# Designing a minibinder against a glutaredoxin domain-containing protein

The target, a glutaredoxin domain-containing protein from Pseudomonadota: MRVALALLLGLSSMGLTAQDFFASPQTDTPIVADDPVPAAFRERLHEPKVVLFSASWCDYCKLVQRQLDAANIAYLNLDIETDPLGKELRPLFPGGDFVPVTIIGDGVIYGADPNRIIALARQ

The starting binder: NEEEDYKELLKELEKFLEELEKMKKQYKKEIKKGTYNSSFFKSLYKRAKRNIKMVKKIIKLLKEGGAEFITEEEMEEIIRRIKKRIFSVP

This is the structural model for those sequences.
Amino acid sequence: MRVALALLLGLSSMGLTAQDFFASPQTDTPIVADDPVPAAFRERLHEPKVVLFSASWCDYCKLVQRQLDAANIAYLNLDIETDPLGKELRPLFPGGDFVPVTIIGDGVIYGADPNRIIALARQ
Amino acid sequence: NEEEDYKELLKELEKFLEELEKMKKQYKKEIKKGTYNSSFFKSLYKRAKRNIKMVKKIIKLLKEGGAEFITEEEMEEIIRRIKKRIFSVP
């Protein structure tokens, strides 16, 4: 009846579905940021807790933005090319013009890791 | 002015190459420090090396007459695609 279904059942025997993560394990271990935020950043910008460096050409930034919006996480978006504050503050972090870079409180997450970003923002 | 747009594209590509070389050196320094995320900087270093090779090939092709005509719109789209490939990270 369905050739695609038979192929999927064959692949399941390889143990790939054993990595089924329906529920994150309940753990007391806090989610950890990649780096601390430089003091100069928070001296310049006290609020909000979550700040996203982005650019108009950055599809991974759009992914993070959509996930933050869906999780109802408030954040300030700072476009590194069009926002004066984004231009000013992005150089405080390594990686040149690489985006996305997300600040959460006193921690930084590099790249598009929305699950860690949301978890850290909720802590 | 297509010749002027071509020269501007070449200038922008050479600026990207200089930025990539500078960032590669910075990533090397961060890796040597052994700070929090040396594996992240190792990944960026590998990307920078590959992107430097790509930009050098594009510059070489442009200088050797690979592009006879570039409009302002084409130049902007090329720059946008290069920025997206180089600077948008997963």

Every structure and outcome here came from computational prediction, and none was measured in an experiment.

1. Given S88D + P90D, the binder was predicted to bind the target less well. In the starting design's tail, Ser88 had rested against target Cys58, while Pro90 lay on target Tyr60 and made a backbone hydrogen bond with target Ala112. The variant could not be placed reliably. Burying new charges may have been costly, though neither swap could be blamed individually. The starting design remained the running best.

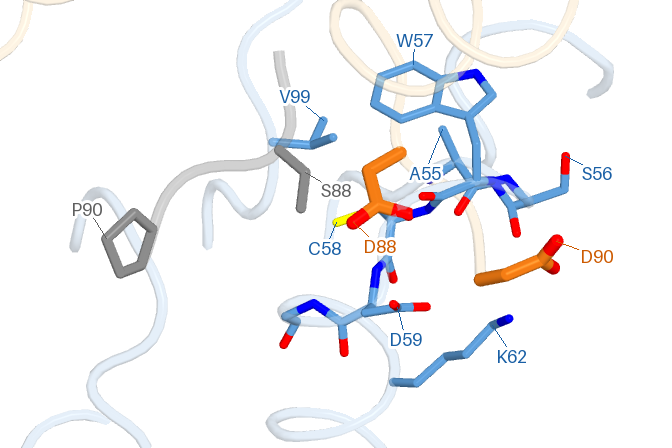
S88D + P90D near target Cys58 and Tyr60, overlaid on the earlier pose, with old side chains gray, new ones orange and target residues blue. The close-ups each come from a single predicted structure, whose polar contacts are dashed; a bond that most other predictions lack is treated as absent in the text.

2. In terms of predicted binding, S43F was a large improvement, and it became the running best. Neither serine nor phenylalanine at this site in the binder's second helix held a steady target contact, so direct packing did not explain the gain. The binder did change position: its Gln26 gained a hydrogen bond to the backbone of target Gly96, its Glu30 reached target Pro94, and its Phe40 met target Phe98 as its Met23 let go. The bulky ring may have acted indirectly by favoring this arrangement.

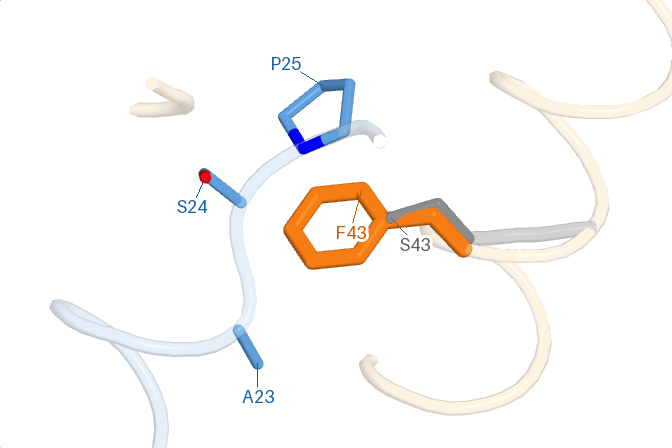
S43F near target Ala23, Ser24 and Pro25, with the old binder overlaid on the new pose.

3. With S39E + V89A, the binder was expected to bind more avidly, and both swaps were carried forward. In the second helix, Glu39 only grazed target Pro25, where serine had made no steady contact. In the tail, Ala89 kept valine's packing on target Phe98 but lost its backbone hydrogen bond with target Val99. Binder Thr35 and Tyr36 gained packing on the target loop running from Ile31 to Asp35, while binder Tyr27 and Phe41 gave up some contacts. The new loop packing may have outweighed those losses, but neither swap could be credited alone.

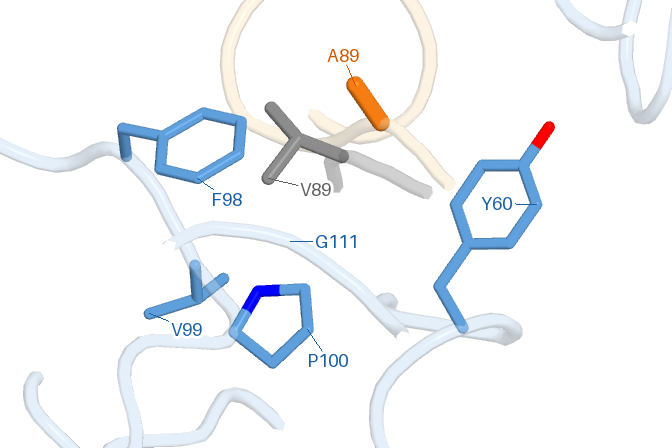
V89A with target Tyr60, Phe98 and Val99.

4. Against the running best, F41W + L44M likely lost on binding. Both sites lay in the binder's second helix. Phe41 had touched target Tyr110, and the larger tryptophan also reached target Pro94 and Phe98. Met44 sat on target Phe98, as leucine had. However, the binder shifted, and its Thr35 and Tyr36 lost packing on target Ile31, Asp34 and Asp35. Extra local contact seemed to come at the expense of the neighboring loop, and the pair was dropped.

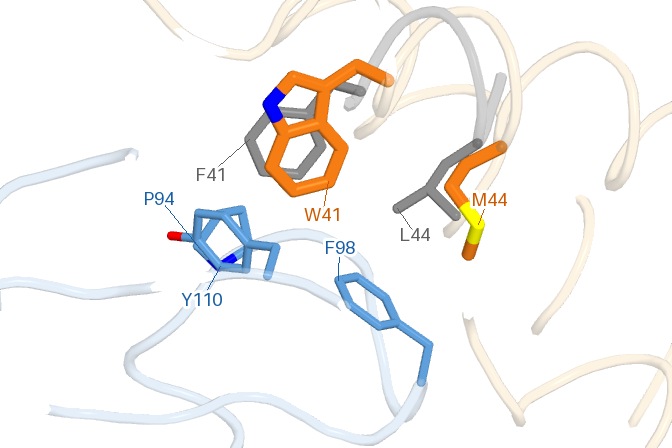
F41W + L44M with target Pro94, Phe98 and Tyr110.

5. The computed effect of M54K on affinity was detrimental. Binder Met54, in the second helix, had only brushed target Met14, whereas lysine packed against it. Although binder Tyr36 also gained packing on target Asp34, binder Ile58, Phe69 and Glu74 lost contacts with target Leu7, Arg2 and Leu8, respectively. A charge beside the target's largely hydrophobic N-terminal segment may have disturbed how that segment lay on the binder. Met54 was kept.

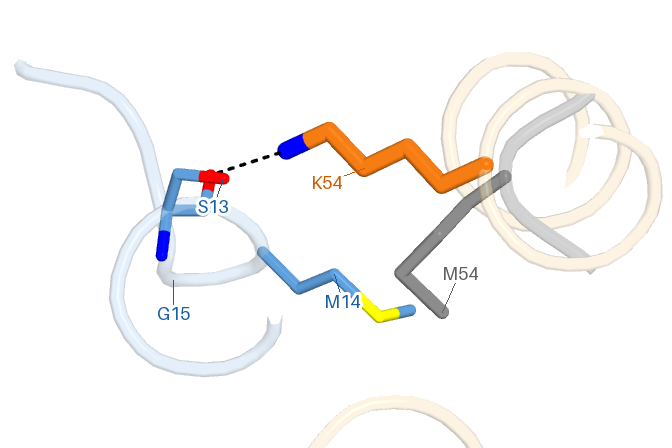
M54K beside target Ser13, Met14 and Gly15.

6. Engineered into the running best, Y36K + M54K was predicted to loosen binding greatly. Tyr36, in the loop before the binder's second helix, had packed on target Ile31, Val32 and Asp35 and formed hydrogen bonds with target Asp34 and Val108. Binder Met54 had made only its light touch on target Met14. No dependable complex emerged with the two lysines. Since M54K alone had done less harm, removing the tyrosine probably added to the damage. The pair was discarded.

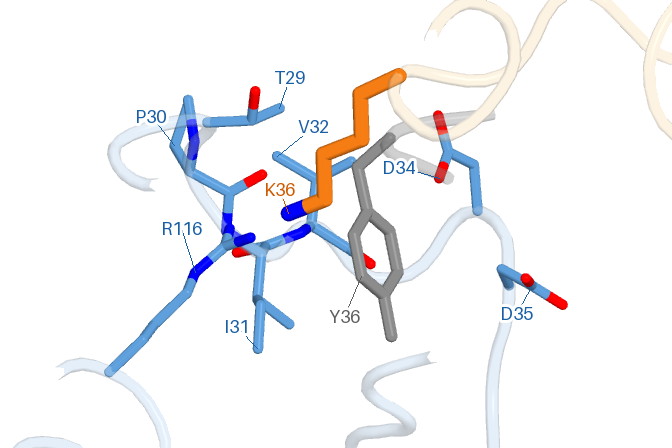
Y36K near target Ile31, Val32, Asp34 and Asp35, overlaid on the earlier pose.

7. Given P90A, the binder was expected to bind far more weakly. Its final residue, Pro90, had packed against target Asp20 and Tyr60, and with alanine there the placement became uncertain. Proline restricts the backbone and offers a ring that sits well against aromatic side chains. Alanine, like the aspartate tried earlier, offered neither feature, which may explain the result. Pro90 stayed.

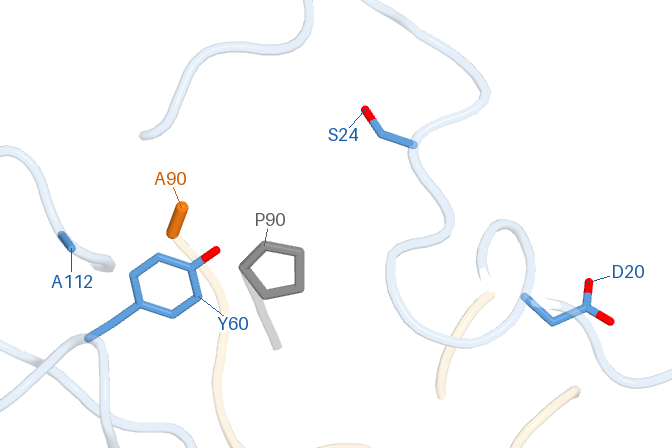
P90A with target Asp20 and Tyr60.

8. In terms of modelled binding, Q26I was a large step backward. From the binder's first helix, Gln26 had hydrogen-bonded to the backbone of target Gly95 and Gly96. Isoleucine packed on target Pro94 instead, and binder Tyr36 lost its backbone hydrogen bond to target Asp34. Glycines leave their backbone accessible to polar partners, so this loop apparently suited an amide better than a hydrocarbon side chain. The swap was not kept.

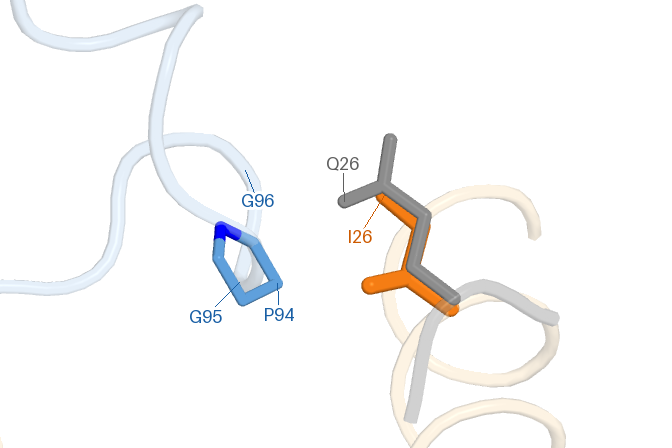
Q26I beside target Pro94, Gly95 and Gly96.

9. With A89N, the binder was predicted to bind much less avidly. Ala89 in its tail had rested on target Phe98, and the asparagine variant had no trustworthy placement. Asparagine is larger than alanine and needs hydrogen-bond partners, so either crowding or a poorly satisfied amide beside the aromatic ring could have been responsible. Ala89 was retained.

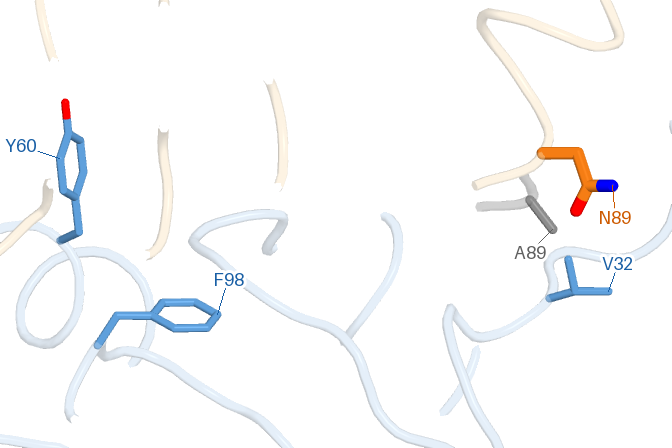
A89N with target Val32, Tyr60 and Phe98.

10. Against the running best, Y36K likely lost on binding by a wide margin. Lysine made no steady target contact, giving up the tyrosine's packing and hydrogen bonds along the target loop. The binder moved, its Gln26 lost the bond to target Gly95, and its Thr35 left target Asp34. A positive charge might seem well matched to target Asp34 and Asp35, but the site evidently favored tyrosine's broad ring and hydroxyl. This swap alone was enough for a large predicted loss, and Tyr36 stayed.

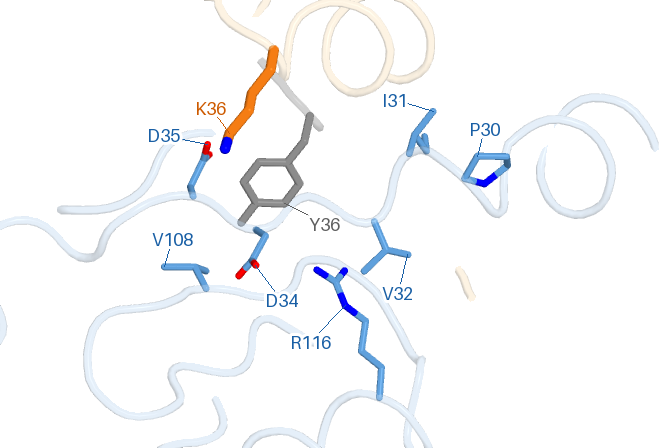
Y36K with target Ile31, Val32, Asp34, Asp35 and Val108.

11. The expected effect of E39N + E68Q on affinity was essentially none. Binder Asn39 grazed target Pro25 just as glutamate had. In the loop before the binder's third helix, Glu68 had packed on target Arg2 and Val3 and hydrogen-bonded to the backbone of target Val3 and Ala4; glutamine kept only the Val3 packing. Neither negative charge appeared essential, although opposing effects could have cancelled. The running best was unchanged.

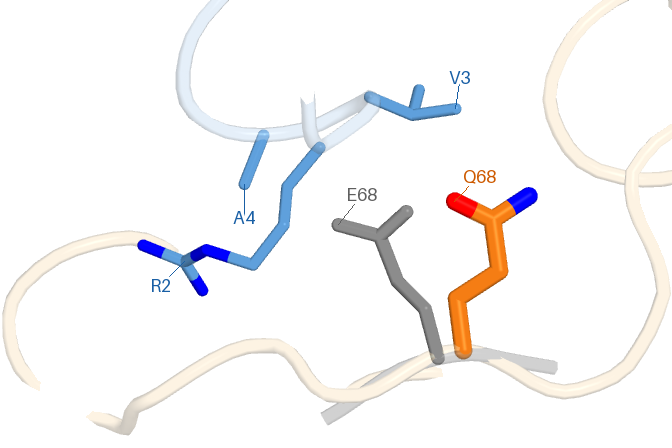
E68Q beside target Arg2, Val3 and Ala4.

12. Engineered into the running best, A89F was computed to weaken binding sharply. Binder Ala89 had packed on target Phe98, and a second aromatic ring could in principle have stacked there. Instead, the model found no convincing position for the binder. With both polar asparagine and nonpolar phenylalanine faring poorly, limited room became the simpler explanation. The swap was dropped.

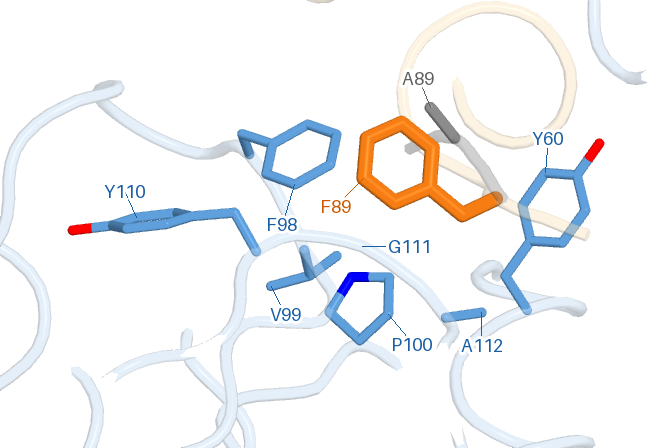
A89F near target Tyr60, Phe98 and Tyr110, overlaid on the earlier pose.

13. Given A89I, the binder was predicted to bind far less well. Isoleucine kept alanine's contact with target Phe98, added target Gly111 and restored the backbone hydrogen bond with target Val99. Binder Phe87 and Ser88 also gained packing. Yet binder Gln26 lost its bonds to target Gly95 and Gly96, and binder Glu30 left target Pro94. Accommodating a larger residue in the tail seemed to pull the first helix out of place. Valine had been workable in earlier designs, but this running best favored alanine and kept it.

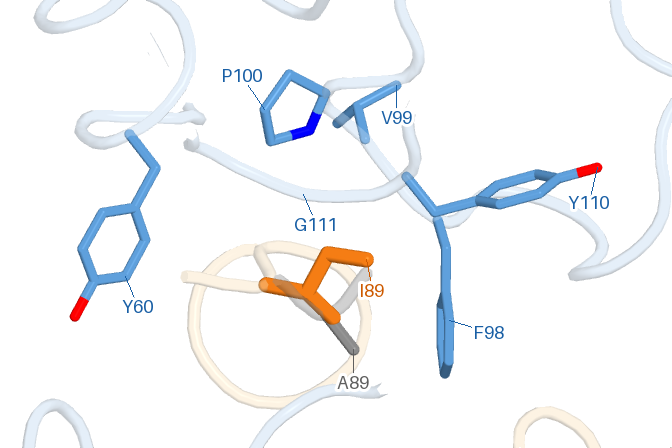
A89I with target Phe98, Val99 and Gly111, with the old binder overlaid on the new pose.

14. In terms of predicted binding, I78M was a major step backward. Ile78, in the binder's third helix, had packed against Ala4, Leu7 and Leu8 of the target's N-terminal helix. With methionine, the complex could not be modelled with confidence. Both residues are hydrophobic, so isoleucine's compact, branched shape probably mattered more than greasiness alone. Ile78 was kept.

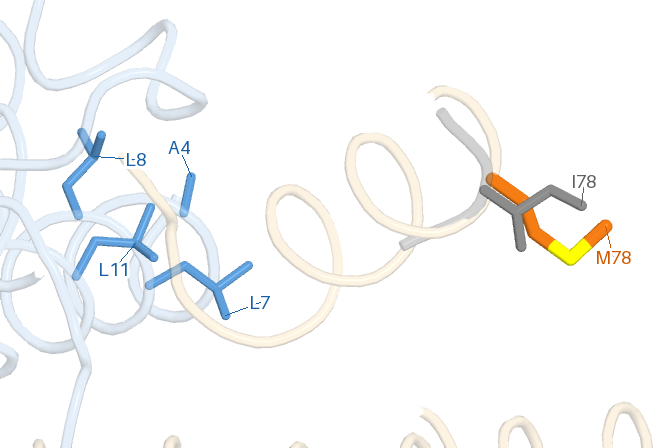
I78M with target Ala4, Leu7, Leu8 and Leu11.

15. With L44P, the binder was expected to bind far less avidly. Its Leu44 had packed on target Phe98, and the proline variant lacked a reliable placement. Proline cannot donate the backbone hydrogen bond that a helix needs, so it may have distorted the second helix as well as removing leucine's reach. The swap was discarded.

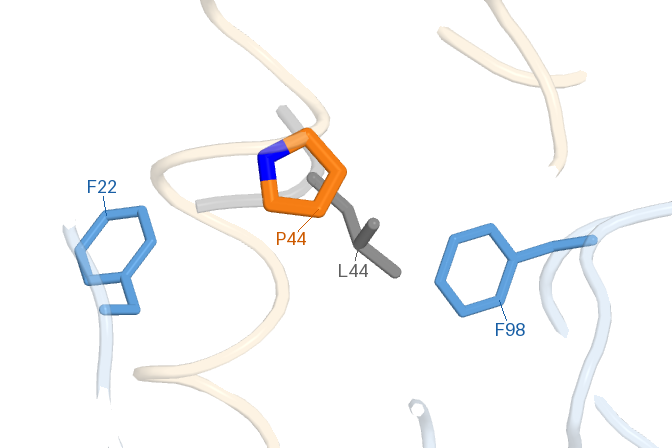
L44P near target Phe22 and Phe98.

16. Against the running best, Y36K + F87L likely lost heavily on binding. Besides removing binder Tyr36 from the target loop, the pair replaced Phe87 at the end of the third helix. That residue had packed on target Trp57 and Asp97 and shared a backbone hydrogen bond with target Val99. No credible pose resulted. Because Y36K was already very damaging alone, the effect of F87L remained unknown, and neither swap was kept.

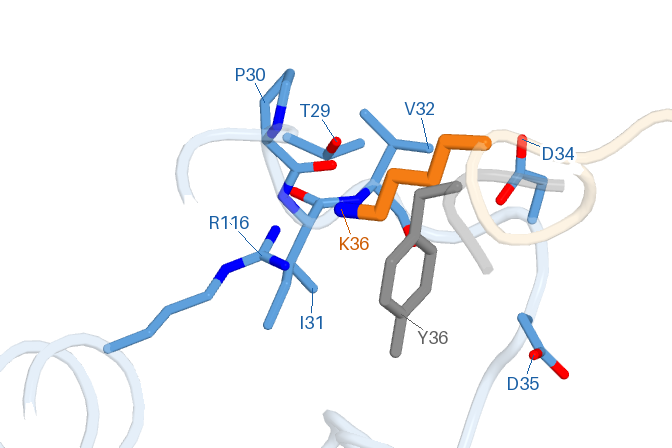
Y36K near target Ile31, Val32, Asp34 and Asp35, overlaid on the earlier pose.

The best design overall was variant 3, carrying S39E + S43F + V89A. It was predicted to bind far better than the starting design, with a confidently modelled interface.

Its sequence: NEEEDYKELLKELEKFLEELEKMKKQYKKEIKKGTYNSEFFKFLYKRAKRNIKMVKKIIKLLKEGGAEFITEEEMEEIIRRIKKRIFSAP

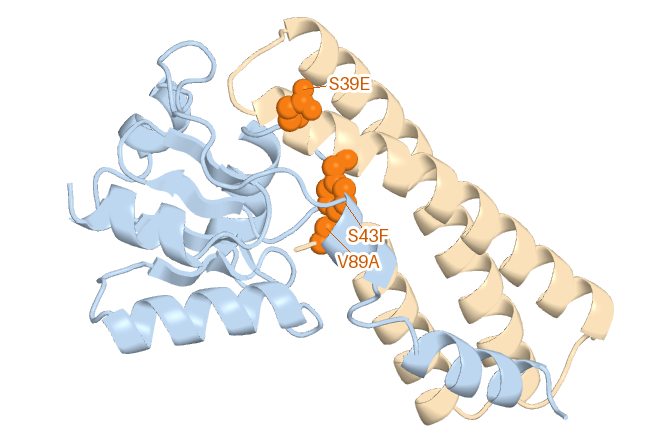
The final complex, with the target pale blue, the binder pale orange and side chains that differ from the start shown as orange spheres.

The predictions favored a binder that held several parts of this target at once. Its clearest anchors were a tyrosine at position 36 for the target's Ile31 to Asp35 loop, a hydrogen-bonding glutamine at 26 for target Gly95 and Gly96, a branched isoleucine at 78 for the target's N-terminal helix, and a proline at 90 for target Tyr60. Phenylalanine was strongly preferred to serine at binder position 43, and it packed on target Ala23 in the final model.

Around target Phe98 and Tyr110, the models favored keeping the binder's hydrophobic Phe40, Phe41 and Leu44, with a small alanine at 89. Binder Phe87 on target Trp57, and salt bridges from binder Arg47, Glu74, Lys83 and Lys84, also belonged to the interface, though their individual value was not established. Binder positions 39 and 68 tolerated a joint change to neutral amides.

The predictions argued against lysine at binder positions 36 or 54, proline at 44, larger residues at 89, paired aspartates in the tail, and trading Gln26's hydrogen bonds for hydrophobic packing. Above all, they disfavored swaps that added contact at one site while loosening the binder's hold elsewhere.